Q: The target is a drug:proton antiporter from Alphaproteobacteria, with this sequence: MSLSISVTEDLETCFALRHQVFVEEQGVPVEEEQDALDGSATHLLALQDGVPVGTARIVFNGNTAKIGRVCVLSSTRGTGLGAKLIEAAVDAARARPGVTKAKLGAQIHALGFYEKLGFTAFGPVYDDAGIDHRDMVRDFT

The starting nanobody, numbered sequentially rather than by an antibody scheme, is: QLQLVESGGGLVQAGGSMRLSCAASRSIADMLVGWHRQAPGKQRELVAKIYGRRITYADSVKGRFTISRDNTKNTVYLQMNSLKVEDTAVYYCAALDFFEDADYWGQGTQVTVSS

In silico complex, binder last:
């Protein structure tokens, strides 16, 4: 079994994965799932034996990489794929000149998961669609 | 480990109402929680699900059933109004934790709608 995670131009496949997880499973309204940032963002695609199984998105603003839209298909959960996607996104962000940190918004339940990946929580708890979140940052220094 | 216990099922006349409860042994606030049902001779089907404030209903129950949650009691409810004989089924509560990749299921509660 082989796993590859790489930057991709295949937005259609990334959007299909996001639709399956966010729209169909989690109930995100279809009109809210894609946004104007998708066209200029960096997208990652995970393939397991050539089959699309996960994706992540990086939006760059100044020295900061915002990682989001991270999802894996239900068949691959519990295998560590989510962590591998985040690390690949951080690696891609570090490779971009002038980028010094990565940020993401984390559900309160998941803070420990991201802390093991080198992120540190900051700022207040905030609500996002009925789930408590905090922002998290990983500095590349 | 998470335990889910359904309650509130029973016998009800068509046109009547019933509320099901799914009590969790710990917080399910950050989980996708759903009610599923299985009628005799049919496959199990999703009835309603809730994830944060996002709610989805099966077409067959829209306008009649309402899913809600009380995070202070770790409980998810299914309010069933205008019940039909076709709603007769065993109703199961399920919770999915996206980070632990764990599905948790209750034992089910019987709902019987008589004409």
């Amino acid at each position: 079994m082989s796993l590859s995670i790489s930057v991709t131009e295949d937005l259609e496949t990334c959007f299909a994965l996001r639709h399956q997880v966010f729209v169909e499973e989690q109930g995100v309204p279809v009109e809210e799932e894609q946004d104007a940032l998708d066209g200029s963002a960096t997208h990652l695609l995970a393939l397991q034996d050539g089959v699309p199984v996960g994706t992540a998105r990086i939006v760059f603003n100044g020295n900061t990489a915002k990682i989001g839209r991270v999802c894996v298909l239900s068949s691959t959960r519990g295998t560590g794929l989510g962590a591998k996607l985040i690390e690949a996104a951080v690696d891609a962000a570090r490779a971009r000149p002038g980028v010094t940190k990565a940020k993401l918004g984390a559900q309160i339940h998941a803070l420990g998961f991201y802390e093991k990946l080198g992120f540190t929580a900051f700022g207040p708890v905030y609500d996002d669609a009925g789930i408590d979140h905090r922002d998290m940052v990983r500095d590349f220094t | 480990q998470l335990q889910l216990v359904e309650s509130g099922g029973g016998l009800v006349q068509a046109g009547g109402s019933m509320r099901l409860s799914c009590a969790a042994s710990r917080s399910i606030a950050d989980m996708l929680v759903g009610w599923h049902r299985q009628a005799p001779g049919k496959q199990r089907e999703l009835v309603a699900k809730i994830y944060g404030r996002r709610i989805t209903y099966a077409d067959s129950v829209k306008g009649r059933f309402t899913i809600s949650r009380d995070n202070t009691k770790n409980t998810v409810y299914l309010q069933m109004n205008s019940l039909k004989v076709e709603d007769t089924a065993v109703y199961y509560c399920a919770a999915l934790d996206f980070f632990e990749d764990a599905d948790y299921w209750g034992q089910g509660t019987q709902v019987t709608v008589s004409s």

A: All structures here, and all verdicts on whether binding rises, falls or holds, are computed rather than measured.

Q: What happens when the nanobody takes G52L in CDR2 and F99T in CDR3?

A: The starting design cannot be placed reliably on the target, so the contacts of Gly52 and Phe99 are unknown. The mutant is disfavored by the calculation, and its placement is also uncertain. The start remains the parent sequence.

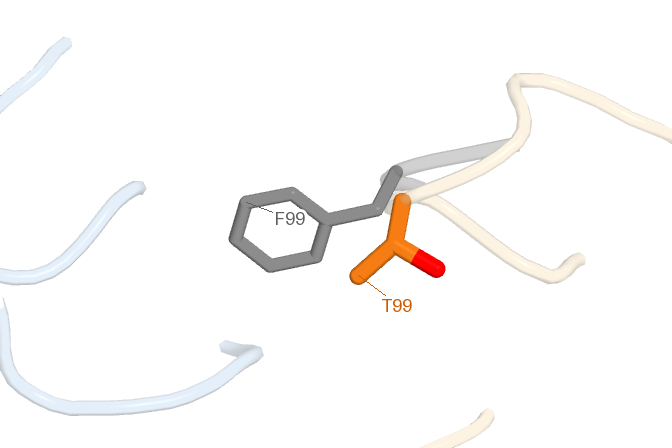
F99T is shown with the old binder laid onto the new pose; in close-ups the old side chain is gray, the new one orange and target residues blue, though none is near enough to draw here. Dashes in these pictures mark polar contacts in a single prediction; the description keeps to bonds found in a majority of the models.

Q: What about Y51F in CDR2 with L96E in CDR3?

A: Neither original residue has known partners. This mutant is expected to be a weaker binder. It loses a hydroxyl and gains a negative charge, but the two effects cannot be separated.

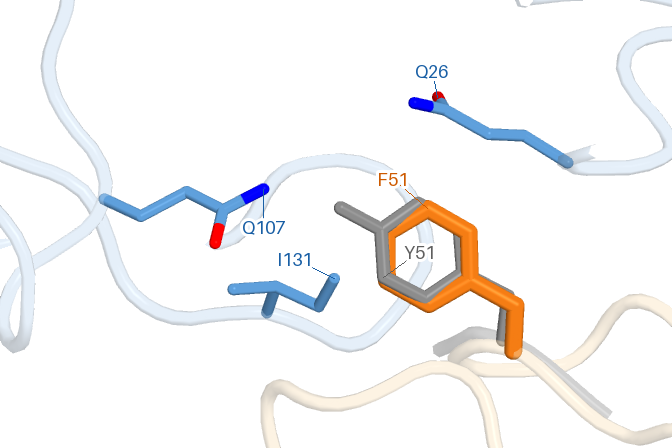
Y51F is shown with target Gln26, Gln107 and Ile131.

Q: How does K49N in CDR2 fare?

A: What Lys49 touches in the parent sequence is unclear. The shorter, neutral asparagine is inferior by the score, with no dependable structure to say why.

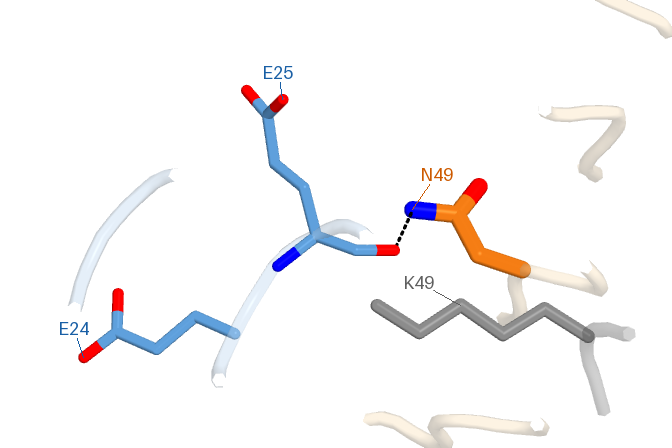
K49N appears beside target Glu24 and Glu25.

Q: And R53S with R54K, also in CDR2?

A: Neither arginine can be assigned contacts. The calculation disfavors the pair. One positive charge is removed and another reshaped, but the cause remains open.

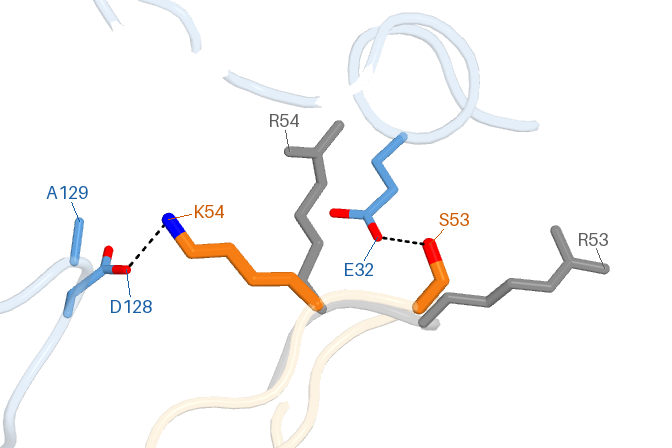
R53S and R54K are shown with target Glu32, Asp128 and Ala129, the old binder laid onto the new pose.

Q: What if L96E is combined with F98Y in CDR3?

A: The surroundings of Leu96 and Phe98 are unresolved. A weaker binder is expected. Both mutants containing L96E lose ground, which casts suspicion on the glutamate, although neither isolates it.

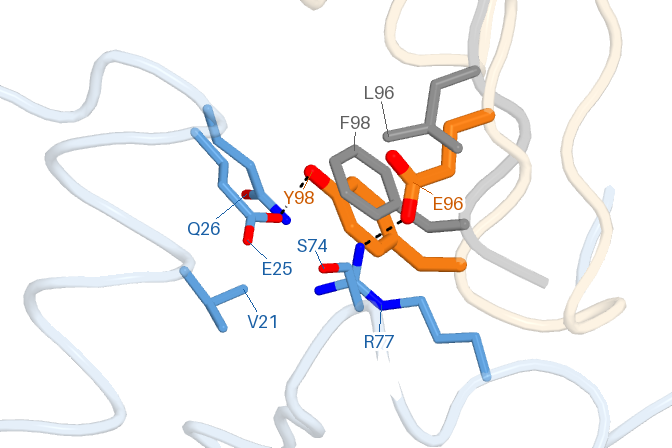
L96E and F98Y are drawn with target Val21, Glu25, Gln26, Ser74 and Arg77.

Q: What does D97A in CDR3 do?

A: Asp97 has no established partner. Trimming it to alanine is inferior by the score, for reasons the uncertain structure cannot supply. The parent sequence is still the start.

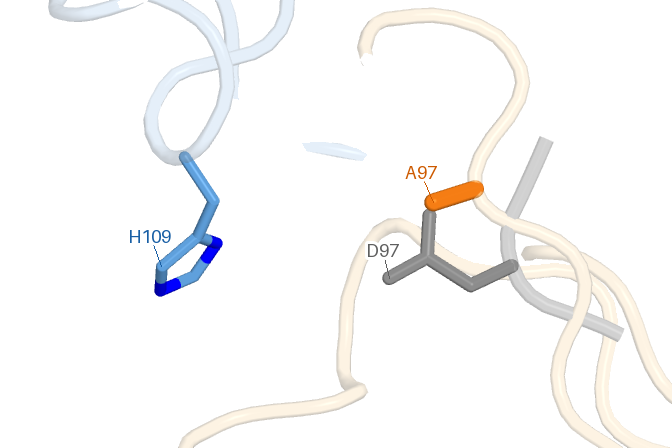
D97A is shown with target His109.

Q: How about D30Y in CDR1?

A: The contacts of Asp30 are likewise unknown. This mutant is expected to be a far stronger binder and becomes the parent sequence. The nanobody now has a credible position on the target, with Tyr30 resting against His109 in a target loop. A broad aromatic ring probably suits the histidine ring better than a small carboxylate that prefers to stay in water.

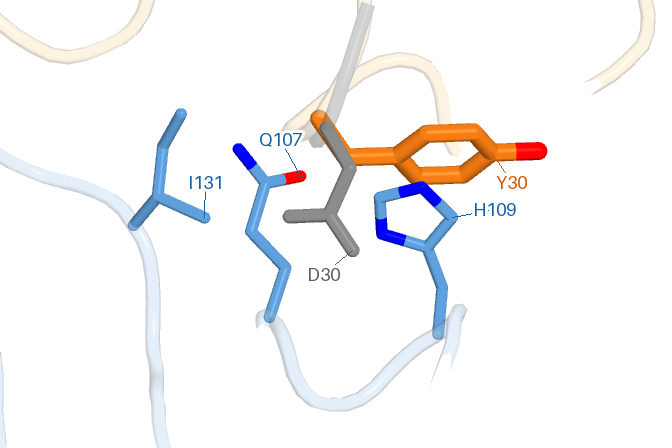
D30Y appears with target Gln107, His109 and Ile131.

Q: What comes of R54Y in CDR2?

A: Arg54 lies against target Gly27 and Pro29 and forms a salt bridge with Glu32, in a target helix. The calculation favors the change, and it is carried forward. Tyr54 keeps both loop contacts, adds target Val28 and Ala129, and hydrogen bonds to Glu32. Covering more nonpolar surface while retaining a polar link seems to outweigh the lost salt bridge.

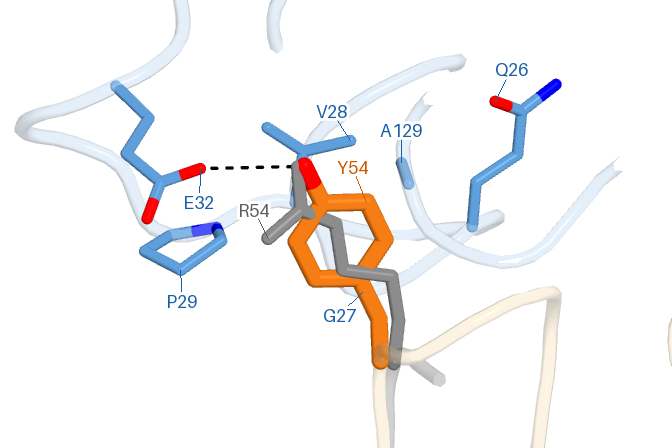
R54Y is shown among target Gln26, Gly27, Val28, Pro29, Glu32 and Ala129.

Q: And Y30F in CDR1 together with G52Y in CDR2?

A: Tyr30 leans on target His109, while Gly52 just grazes target Ala129, Gly130 and Ile131. The mutant is far inferior by the score and is dropped. It can no longer be placed reliably. A bulky ring at position 52 may crowd the target loop, or the hydroxyl of Tyr30 may matter; either change could be responsible.

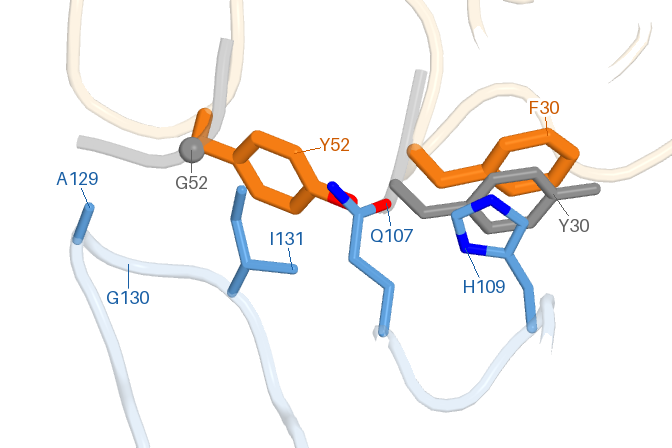
Y30F and G52Y are drawn with target Gln107, His109, Ala129, Gly130 and Ile131.

Q: What is the effect of F99V in CDR3?

A: Phe99 contacts target His109, Ala110 and Phe113. The mutant is about level by the score, so the parent sequence stays. Val99 keeps His109 and Ala110 but loses Phe113, and elsewhere the binder's Asp101 gains a hydrogen bond to the backbone of target Gly78. A smaller hydrophobic side chain appears sufficient here.

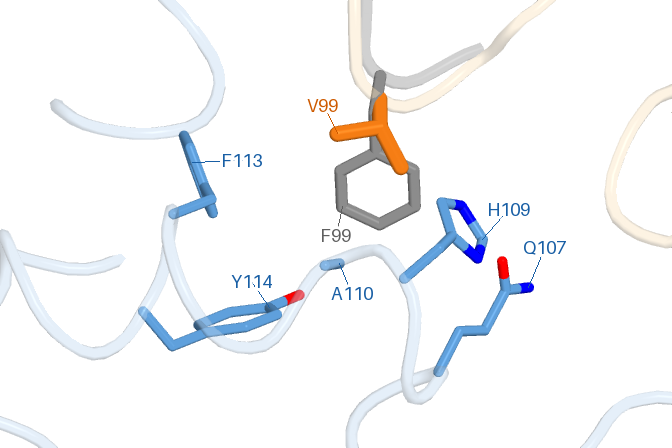
F99V is shown with target Gln107, His109, Ala110, Phe113 and Tyr114.

Q: What about F98Y on its own?

A: Phe98 sits against target Glu25, Gln26 and Arg77. The mutant is expected to be a stronger binder, and the change is kept. Tyr98 preserves those contacts and adds hydrogen bonds to Glu25 and Gln26, so its hydroxyl likely suits this polar patch. The bond from binder Asp101 to target Gly78 also appears. The earlier loss with F98Y came alongside L96E and on a different parent sequence, showing how context can hide a useful change.

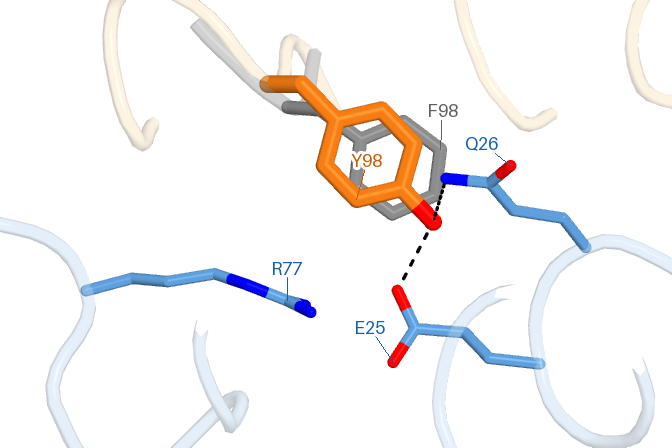
F98Y appears with target Glu25, Gln26 and Arg77.

Q: How does F99V do when paired with D101T, also in CDR3?

A: Phe99 now touches target His109, Ala110, Phe113 and Tyr114. Asp101 lies along target Arg77 and Gly78, hydrogen bonding to the latter's backbone. The pair is favored by the calculation, and both changes enter the parent sequence. Val99 retains only His109 and Ala110, while Thr101 stays against Arg77 and Gly78 without the hydrogen bond. The contacts do not explain the gain. Since F99V alone was neutral, D101T may contribute, but that comparison predates Tyr98.

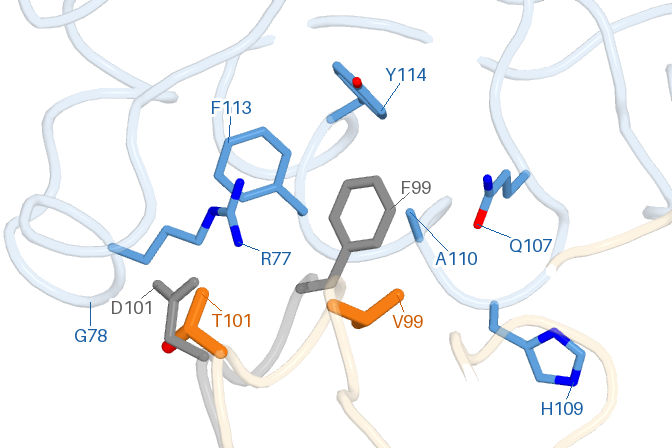
F99V and D101T are shown with target Arg77, Gly78, Gln107, His109, Ala110, Phe113 and Tyr114.

Q: What happens with Y30L in CDR1?

A: Tyr30 rests on target His109. The calculation heavily disfavors leucine, so tyrosine stays. Leu30 still meets His109 and even reaches target Ile131, so a lost partner is not the explanation. The likelier reading is that a flat aromatic ring, perhaps with its hydroxyl, fits the histidine in a way a branched aliphatic chain cannot.

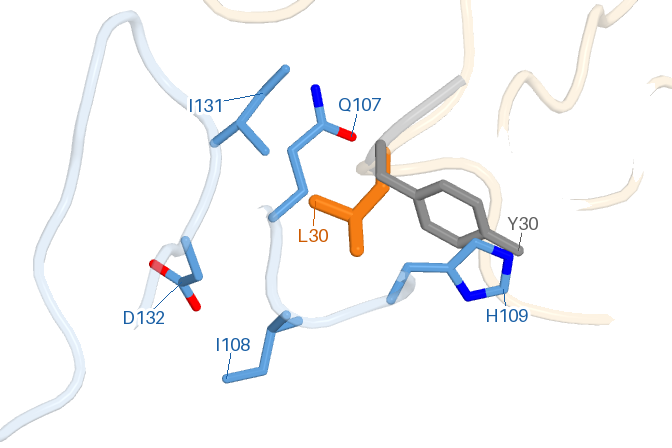
Y30L is drawn with target Gln107, Ile108, His109, Ile131 and Asp132.

Q: And S27T, in the same binder loop?

A: Ser27 makes only glancing contact with target His109. Binding is expected to be about the same, and the change is not adopted. Thr27 is just as marginal, so its extra methyl group probably has little to engage.

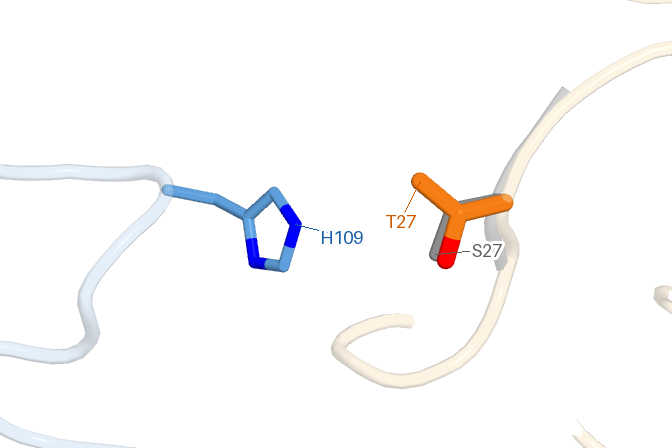
S27T is shown beside target His109.

Q: What does Y54G in CDR2 do?

A: Tyr54 covers target Gly27, Val28, Pro29 and Ala129 and hydrogen bonds to Glu32. A far weaker binder is expected, leaving the parent sequence as it is. Gly54 only brushes target Gln26 and Gly27. New contacts from binder Lys49 to target Glu25 and from binder Arg53 to target Gly130 apparently cannot make up for the missing ring and hydrogen bond.

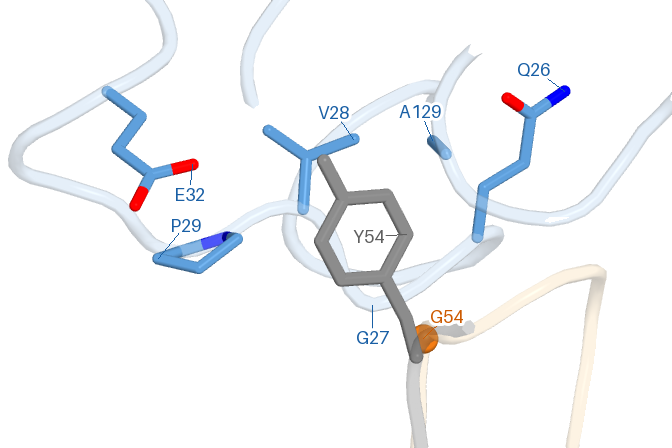
Y54G appears among target Gln26, Gly27, Val28, Pro29, Glu32 and Ala129.

Q: How does S27N in CDR1 compare?

A: Ser27 again only skims target His109. The calculation has no real preference, and serine is retained. Asn27 forms a hydrogen bond to His109, but at the edge of an interface such a bond may merely replace one with water.

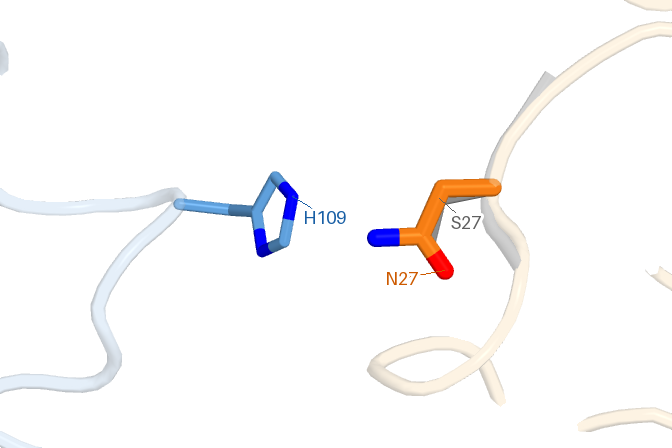
S27N is shown with target His109.

Q: Which design comes out on top overall?

A: The one carrying D30Y, R54Y, F98Y, F99V and D101T. It is far superior to the start by the score, and its interface is predicted with confidence. Its sequence is: QLQLVESGGGLVQAGGSMRLSCAASRSIAYMLVGWHRQAPGKQRELVAKIYGRYITYADSVKGRFTISRDNTKNTVYLQMNSLKVEDTAVYYCAALDYVETADYWGQGTQVTVSS

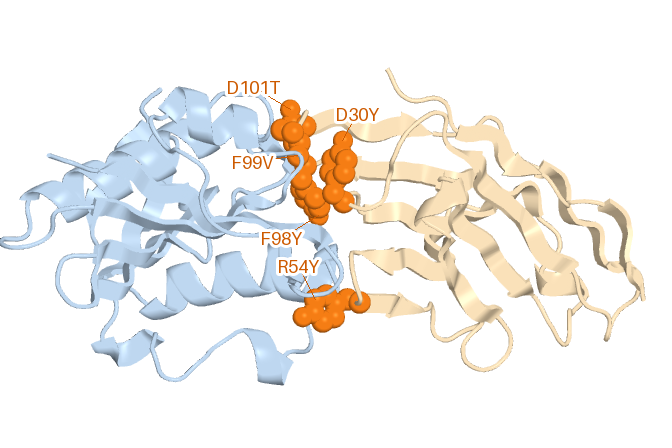
The whole final complex is shown with the target pale blue, the binder pale orange and the side chains that differ from the start as orange spheres.

Q: So what does this target want from a binder?

A: The predictions favor a tyrosine in each binding loop. At binder position 30 it lies against target His109, where aspartate and leucine do much worse. At 54 it covers the target loop from Gly27 to Pro29 and bonds to Glu32; arginine does less well and glycine far less. At 98 it offers a hydroxyl to target Glu25 and Gln26 that phenylalanine lacks.

Smaller residues serve nearby: valine at 99 against target His109 and Ala110, and threonine at 101 against target Arg77 and Gly78, favored as a pair. Binder position 27 accepts serine, threonine or asparagine about equally.

The modelled interface also includes binder Leu32 against target Glu25, binder Lys49 bonding to the backbone of target Glu24 and Glu25, binder Tyr51 touching target Gln26 and Ile131 and bonding to Gln107, and a backbone hydrogen bond between binder Arg53 and target Ala129. These look worth preserving, though the evidence on their side chains is thinner.

Above all, the predictions argue against removing the rings at 30 and 54. More tentatively, because these changes appear only in pairs, they disfavor a bulky residue at 52 and glutamate at 96.